# Mutating a nanobody against a Mycenaceae acyl-CoA-binding protein

Target, acyl-CoA-binding protein from Mycenaceae: MAKEKFEAATEIAKNLPRHASLKRSGDDALYLYGYYMQATAGDNNTPRPGASLKAKWDAWNSAKGTPKEKACTMYVERVVKILTAAGDPESKRYLAQIEAAK

Starting nanobody, numbered sequentially along the chain: QVQLVESGGGLVQAGGSLRLSCAASGYTGSIVVVGWFRQAPGKEREGVAAMIYRDDMPLYADSVKGRFTISRDKGKNTVYLQMDSLKPEDTATYYCAAIDSNSDKTGYSQWGQGTQVTVSS

Computed backbone of the complex, before any changes:
Amino acid sequence: MAKEKFEAATEIAKNLPRHASLKRSGDDALYLYGYYMQATAGDNNTPRPGASLKAKWDAWNSAKGTPKEKACTMYVERVVKILTAAGDPESKRYLAQIEAAK
Amino acid sequence: QVQLVESGGGLVQAGGSLRLSCAASGYTGSIVVVGWFRQAPGKEREGVAAMIYRDDMPLYADSVKGRFTISRDKGKNTVYLQMDSLKPEDTATYYCAAIDSNSDKTGYSQWGQGTQVTVSS
Repeated sequence: MAKEKFEAATEIAKNLPRHASLKRSGDDALYLYGYYMQATAGDNNTPRPGASLKAKWDAWNSAKGTPKEKACTMYVERVVKILTAAGDPESKRYLAQIEAAK
Repeated sequence: QVQLVESGGGLVQAGGSLRLSCAASGYTGSIVVVGWFRQAPGKEREGVAAMIYRDDMPLYADSVKGRFTISRDKGKNTVYLQMDSLKPEDTATYYCAAIDSNSDKTGYSQWGQGTQVTVSS
């Protein structure tokens, strides 16, 4: 259940950075990256990288301690939030796809 | 299950280069991280480099930054460790390992058998 919705949400999220109607900071991208890595790899125990990569690494590191199933939920809820705020027909189809995932 | 096989180890003089390969087979679609580790006699195993699959992010231990390069060939399910400017202290058995998102295990769930790297002075 949480895994199936997570898998649907990760496929959908590949298209999210380009929504024109959503004013987007880097926060959504980093939040999703962090909880994706926490959900799939668990706690970040890697060395911190150089400047261009550190923001993604820090996002993963800040999710440390979150159980994998909860990390899946955090990820899905943020994708749902983004799609709900966008509100266009394609986003509504994606929302239905996540809800139907079993 | 993922199976990992390392290759490319050997004997090389200080200042030389080697390229290690970590070939993944079996069910590889759930790999999220491939890491390279090494263990010298009498020492604890240490992480050397990692490839985060989602965005091809390379990560390095401080001791190898600027000398080692991790890379990936998606078509061959293979991760490489290019080791340049080798030093005697790089002598160790090198292992690749994978974090598999479908595994019940925490952290690196699949490990290769290891390949020996020996750097003579």

Nothing was measured at the bench: all structures and changes in binding are a model's predictions.

## Round 1

D55E and L59Q, both in CDR2, were together predicted to diminish binding sharply. In the starting nanobody, Asp55 lay against target Tyr33, hydrogen-bonded to it and formed a salt bridge with target Lys56, while Leu59 rested on target Thr46, Pro49 and Trp57. The variant had no reliable pose, so its contacts could not be read. The longer glutamate may have misplaced the charge, or polar glutamine may have suited the proline and tryptophan rings poorly. The starting design remained the parent sequence.

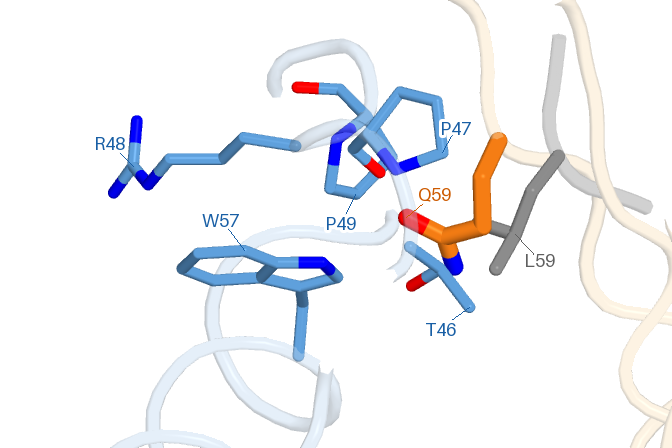
L59Q beside target Thr46, Pro49 and Trp57, with the old side chain in gray, the new one in orange and target residues in blue. These views use one predicted model apiece and draw its polar contacts as dashes; the description keeps to bonds found in a majority of the models.

## Round 2

Pairing R54S with D55A in CDR2 greatly diminished predicted binding. Binder Arg54 had lain against target Tyr33 and Tyr36, next to the polar contacts of binder Asp55. Serine has far less reach than arginine, and an alanine side chain can form neither a hydrogen bond nor a salt bridge. Either loss could explain why no dependable complex emerged, and both mutations were dropped.

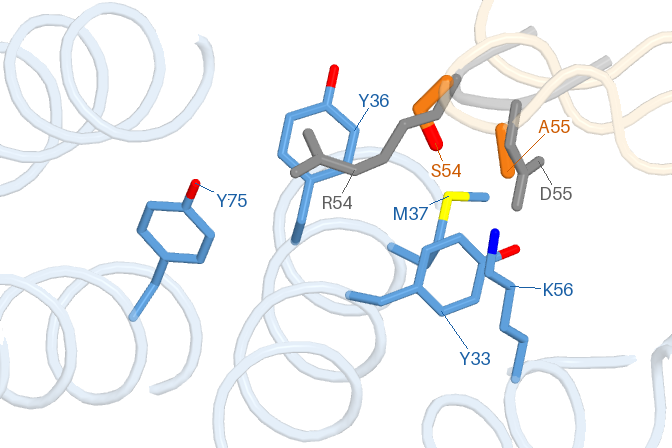
R54S and D55A near target Tyr33, Tyr36 and Lys56.

## Round 3

V32A in CDR1 and R54I in CDR2 were predicted to boost binding. Binder Val32 had touched target Thr40 and Ala41, whereas alanine touched only Thr40. Binder Ile54 kept arginine's contacts with target Tyr33 and Tyr36. A compact, uncharged side chain may suit those aromatic rings better, but the contacts alone did not explain the gain or assign it to either mutation. The double mutant became the parent sequence.

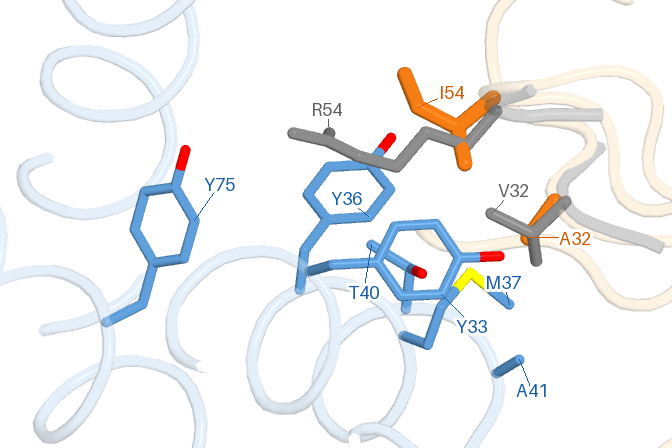
V32A and R54I with target Tyr33, Tyr36, Thr40 and Ala41.

## Round 4

The CDR1 reversion A32V, combined with N102S in CDR3, diminished binding in the model. Binder Val32 reached target Met37 as well as Thr40. Binder Asn102 had only grazed target Lys3 and Glu7, and serine made no lasting contact. Elsewhere, binder Met57 gained contact with target Lys56, but binder Asp55 lost its hydrogen bond to target Tyr33. A small shift across the interface may have cost more than the added packing returned. Neither mutation was kept.

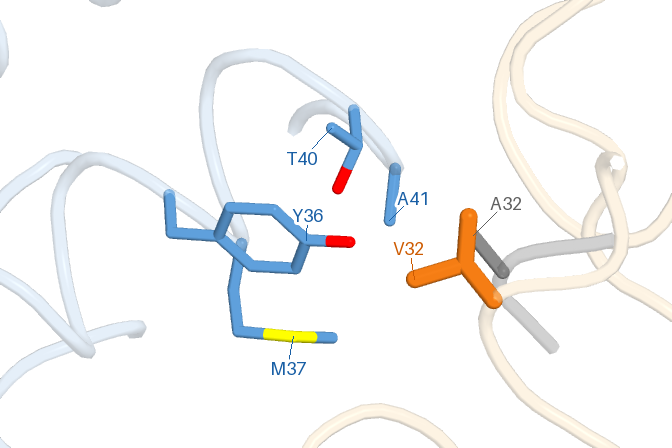
A32V facing target Met37, Thr40 and Ala41.

## Round 5

With I99L and S101P in CDR3, predicted binding was severely diminished. Binder Ile99 had sat against target Ala41, and binder Ser101 against target Thr40. Leucine branches farther from the backbone than isoleucine, and proline restricts the backbone itself, so either could have reshaped the loop. The variant could not be placed with confidence, and the parent sequence stood.

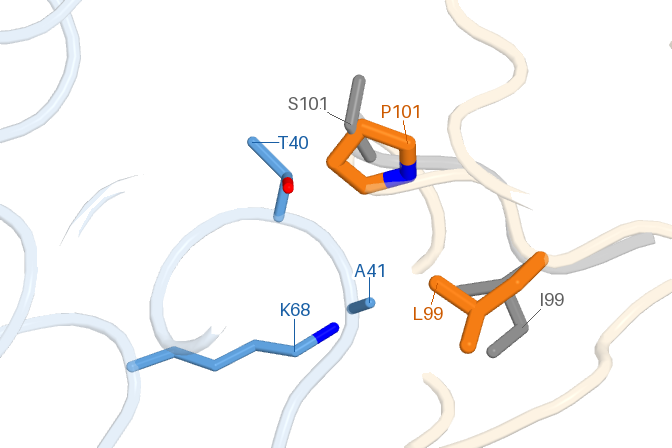
I99L and S101P, overlaid on the parent's pose, near target Thr40, Ala41 and Lys68.

## Round 6

S101L alone, in CDR3, was predicted to diminish binding strongly. The small serine had fitted against target Thr40, but with leucine no trustworthy pose was found. This suggested that the spot could not accommodate a bulky hydrophobic side chain. The binder kept Ser101.

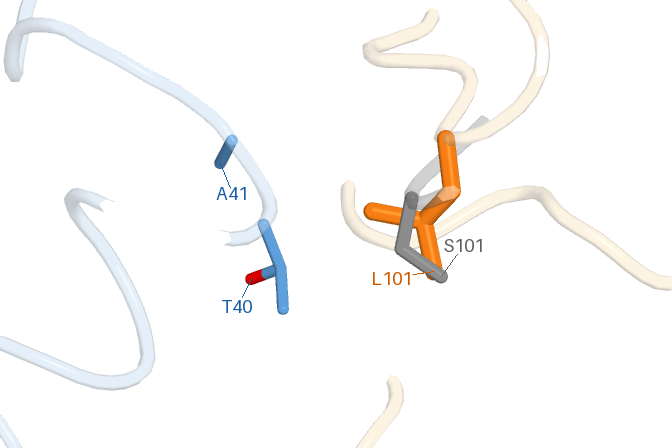
S101L next to target Thr40 and Ala41.

## Round 7

I54W in CDR2 came with I99L in CDR3, and modelled binding was greatly diminished. The binder's Ile54 had contacted target Tyr33 and Tyr36, and its Ile99 target Ala41; the new contacts were uncertain. Tryptophan may have been too large to lie beside the tyrosines, although I99L, shared with round 5, could also have been responsible. Both were set aside.

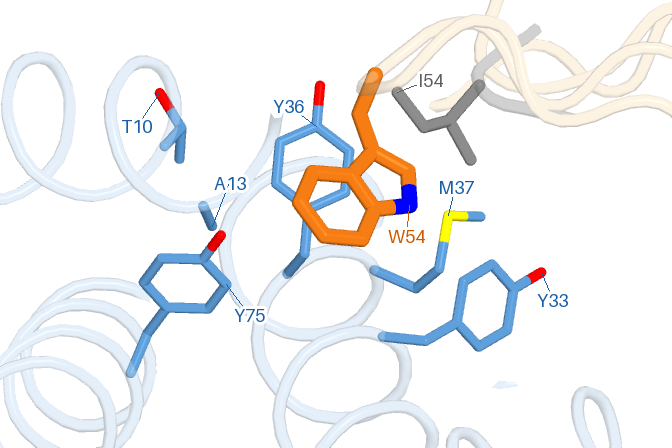
I54W among target Tyr33, Tyr36, Met37 and Tyr75.

## Round 8

V33M in CDR1, together with S101T in CDR3, boosted predicted binding. Binder Val33 had scarcely reached target Met37 and Ala41, whereas the longer methionine settled against target Met37 and Trp60, plausibly burying more hydrophobic surface. Binder Thr101 still met target Thr40 and added a backbone hydrogen bond to target Lys68, and binder Met57 picked up target Lys56. This round could not separate the two mutations, and both entered the parent sequence.

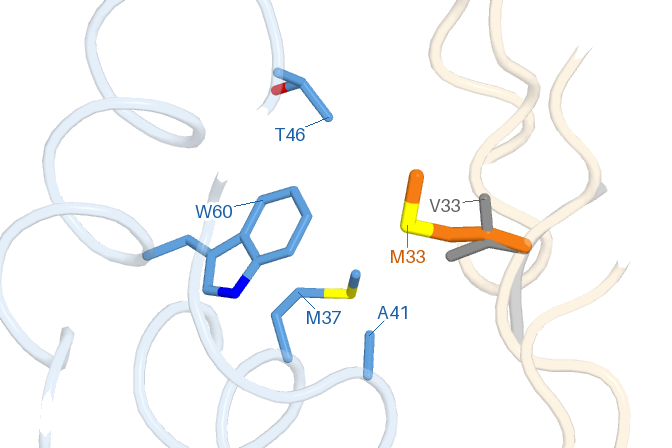
V33M with target Met37, Ala41 and Trp60.

## Round 9

The CDR2 mutation L59N was predicted to diminish binding by a wide margin. Leucine had covered target Thr46, Pro49 and Trp57, a largely nonpolar patch. Asparagine is similar in shape but polar, so the lack of a convincing pose pointed to a need for hydrophobic contact here. Leu59 stayed in the binder.

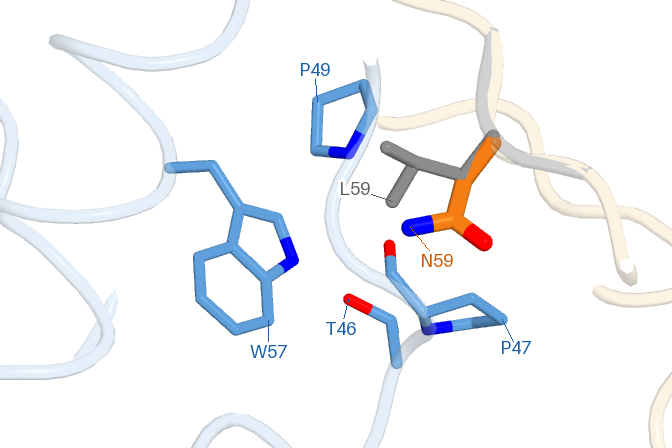
L59N, overlaid on the parent's pose, beside target Thr46, Pro49 and Trp57.

## Round 10

For I52L in CDR2, the prediction was sharply diminished binding. Binder Ile52 had nestled against target Met37 and Trp60, and the leucine variant gave no reliable complex. Because the two side chains match in size and are both hydrophobic, the position of the branch probably mattered, either for the fit or for the loop's shape. The mutation was discarded.

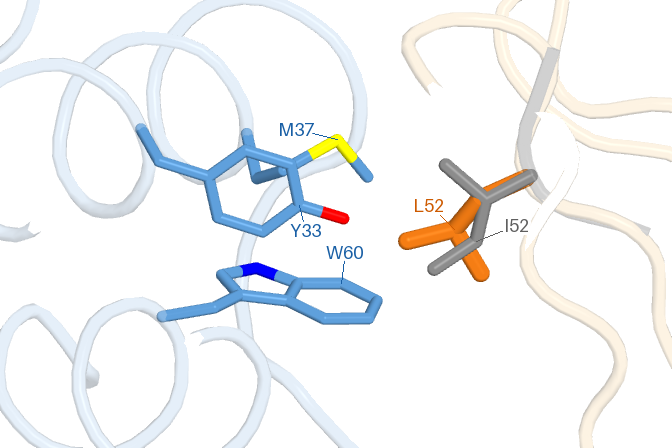
I52L, overlaid on the parent's pose, near target Tyr33, Met37 and Trp60.

## Round 11

T101S, a reversion in CDR3, was predicted to boost binding and was carried forward. Serine kept the contact with target Thr40 but gave up the backbone hydrogen bond to target Lys68, so the contacts did not account for the gain; the smaller residue may simply have fitted more easily. The new parent sequence differed from that of round 3 only by V33M, which identified the methionine as the source of the improvement in round 8.

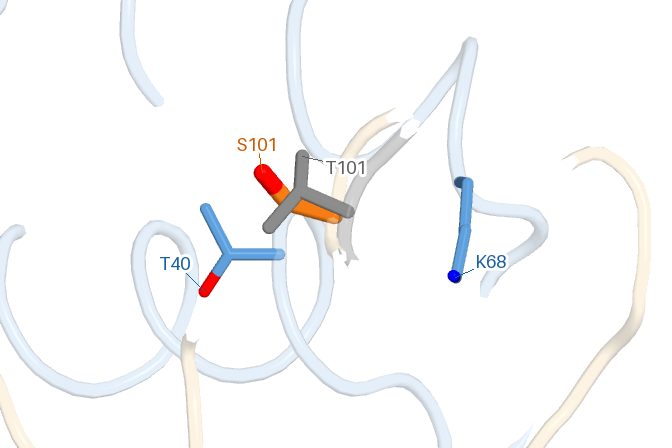
T101S with target Thr40 and Lys68.

## Round 12

Combining I52L in CDR2 with I99L in CDR3 greatly diminished computed binding. In the parent, Ile52 met target Met37 and Trp60, and Ile99 met target Ala41. The variant's placement was uncertain. Since I52L had caused a large loss by itself, this result said little about I99L. Both isoleucines were retained.

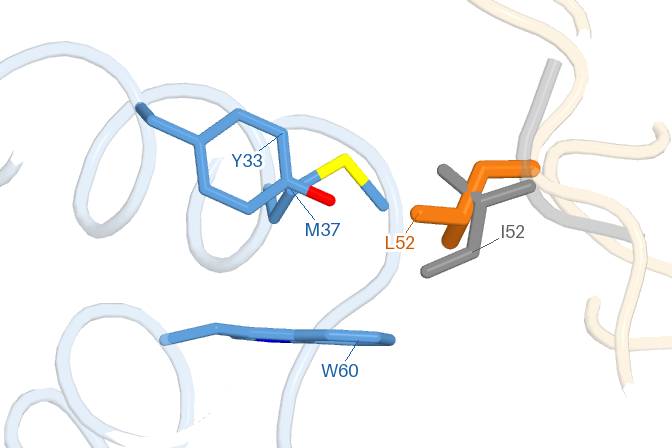
I52L beside target Tyr33, Met37 and Trp60.

## Round 13

The CDR3 mutations I99Y and N102D were predicted to diminish binding severely. Binder Ile99 had touched target Ala41, and in this parent Asn102 hydrogen-bonded to target Lys3. Aspartate might in principle pair with that lysine, but no credible pose was available to show it. The tyrosine ring may have crowded the site, or the new charge may have disturbed the loop. The parent sequence was unchanged.

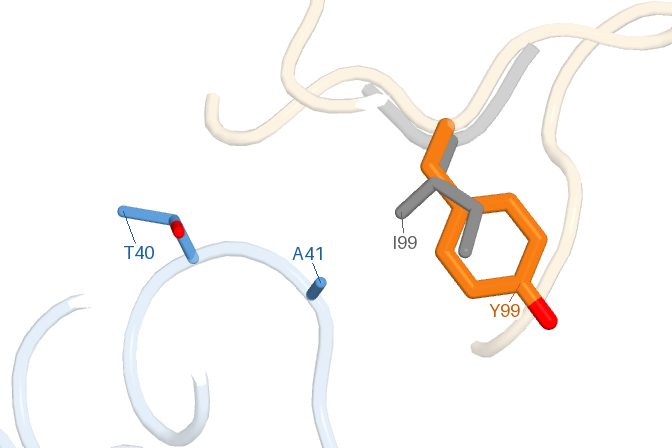
I99Y, overlaid on the parent's pose, next to target Thr40 and Ala41.

## Round 14

After M57H in CDR2, predicted binding was heavily diminished. The flexible methionine had spanned target Tyr33, Leu53 and Lys56. A rigid, more polar histidine ring probably could not follow the same surface, though the pose was too uncertain to confirm this. The binder kept Met57.

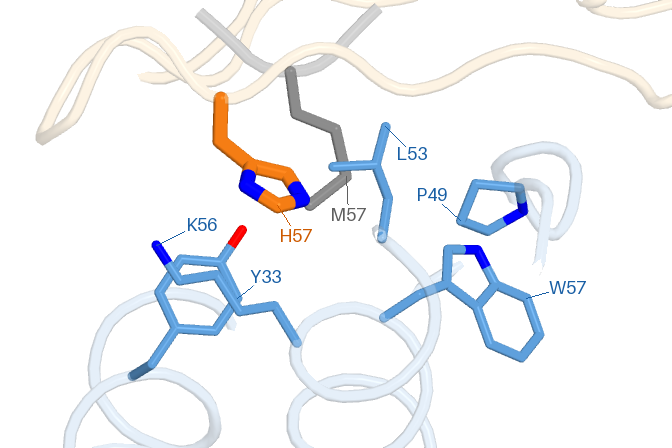
M57H among target Tyr33, Leu53 and Lys56.

## Round 15

A32N in CDR1 and I52V in CDR2 together diminished modelled binding greatly. Binder Ala32 sat against target Thr40 and Ala41 in this parent, where asparagine would add bulk and polarity. Valine at binder position 52 would offer one carbon fewer to target Met37 and Trp60. Without a dependable structure or single mutants, the cause stayed open, and neither mutation was adopted.

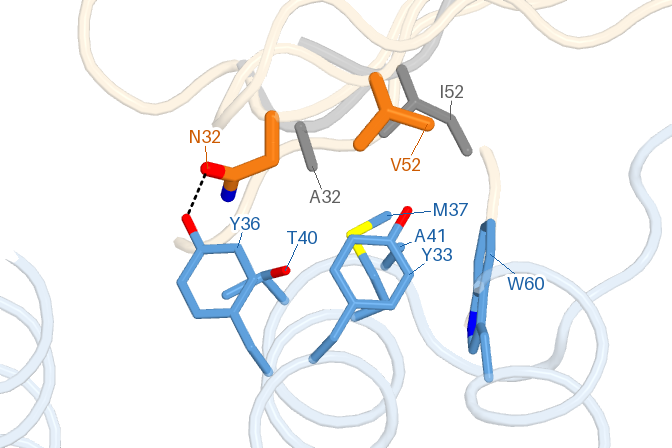
A32N and I52V with target Met37, Thr40, Ala41 and Trp60.

## Round 16

I54T in CDR2, paired with S101D in CDR3, was predicted to diminish binding steeply. The parent's Ile54 leaned on target Tyr36 and its Ser101 on target Thr40, while the variant found no clear binding position. Threonine would present less nonpolar surface to the ring, and aspartate would bring charge to a seemingly tight spot. Either might have been costly, and the pair was dropped.

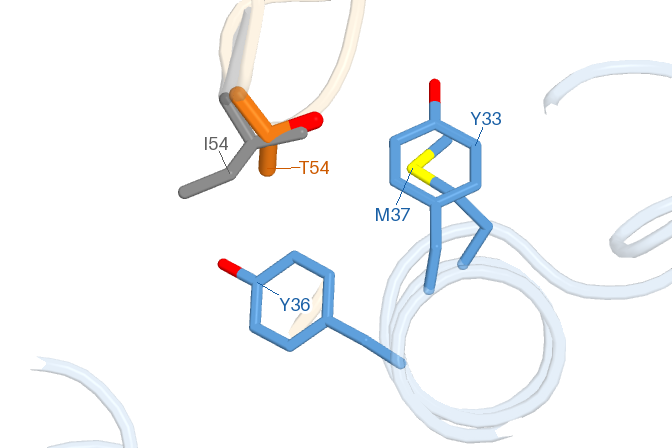
I54T, overlaid on the parent's pose, near target Tyr33, Tyr36 and Met37.

## Round 17

With D55I and L59V in CDR2, the model predicted greatly diminished binding. Isoleucine could not reproduce the hydrogen bond and salt bridge from binder Asp55 to target Tyr33 and Lys56. Valine may also have fallen short of target Thr46 and Pro49, which binder Leu59 reached. No firm pose distinguished these explanations, and the parent sequence stood.

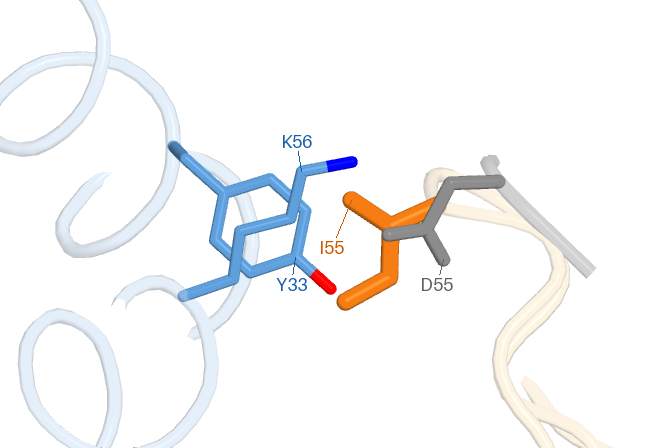
D55I, overlaid on the parent's pose, beside target Tyr33 and Lys56.

## Round 18

S101A in CDR3 left predicted binding essentially unchanged. Alanine touched target Thr40 just as serine had, so the hydroxyl appeared dispensable. Taken with the poorer results for threonine and leucine, this suggested that small size mattered most at this position. Serine remained in the parent sequence.

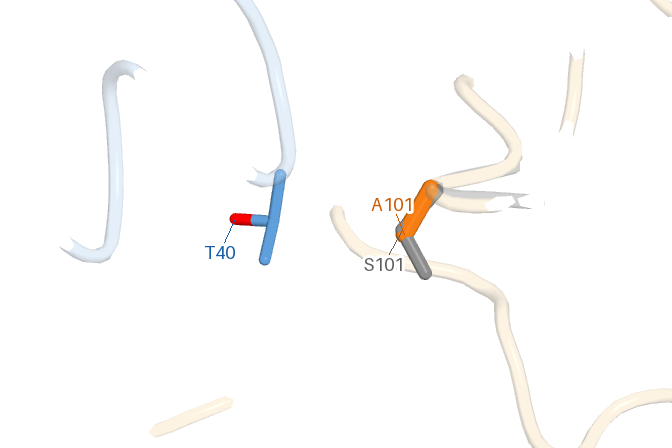
S101A next to target Thr40.

## Round 19

L59W in CDR2 was predicted to diminish binding drastically. Leucine had rested on target Thr46 and Pro49, and the tryptophan variant could not be positioned reliably. Alongside L59N, this implied that the patch needed a side chain of moderate size as well as nonpolar character. The mutation was not kept.

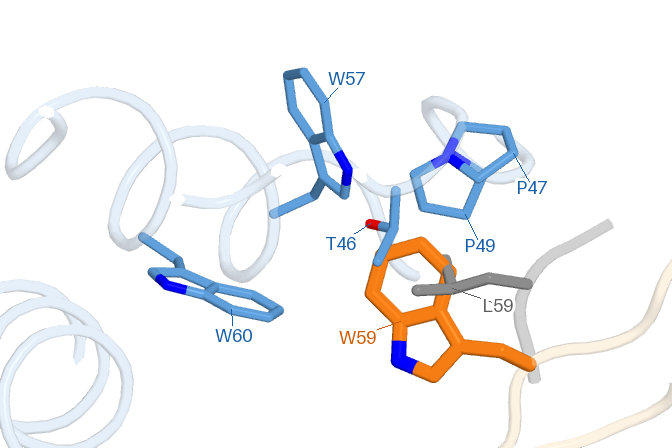
L59W near target Thr46, Pro49, Trp57 and Trp60.

## The final design

The best design was the parent sequence established in round 11, carrying V32A, V33M and R54I. Its interface was modelled with confidence, and its predicted binding was far better than that of the starting nanobody.

Final sequence: QVQLVESGGGLVQAGGSLRLSCAASGYTGSIAMVGWFRQAPGKEREGVAAMIYIDDMPLYADSVKGRFTISRDKGKNTVYLQMDSLKPEDTATYYCAAIDSNSDKTGYSQWGQGTQVTVSS

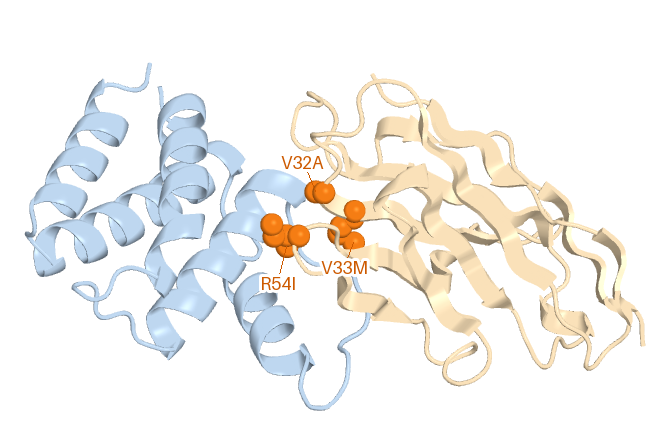
The whole final complex, with the target in pale blue, the binder in pale orange and the side chains changed by V32A, V33M and R54I as orange spheres.

## What this target wants from a binder

The predictions favored a closely fitted, mostly hydrophobic interface centered on CDR2. Binder Ile52 and, from CDR1, Met33 shared target Met37 and Trp60, and the long methionine brought a gain of its own. Binder Ile54 lay against target Tyr36, the flexible binder Met57 across target Tyr33, Leu53 and Lys56, and binder Pro58 against target Leu53. Binder Leu59 supplied a medium-sized nonpolar side chain to target Thr46 and Pro49.

Around target Thr40 and Ala41, the favored designs had small residues at binder positions 32 (alanine) and 101 (serine or alanine), together with Ile99. They also kept polar links from binder Asp55 to target Tyr33 and Lys56, and from binder Asn102 to target Lys3. Binder positions 32, 54, 55, 99 and 102 were only ever mutated alongside another, so their individual preferences were less certain.

The predictions argued most clearly against bulk at binder position 101, a polar or very large residue at 59, histidine at 57 and even the conservative leucine at 52. They favored side chains whose shape matched each patch, and hydrophobicity alone was not enough.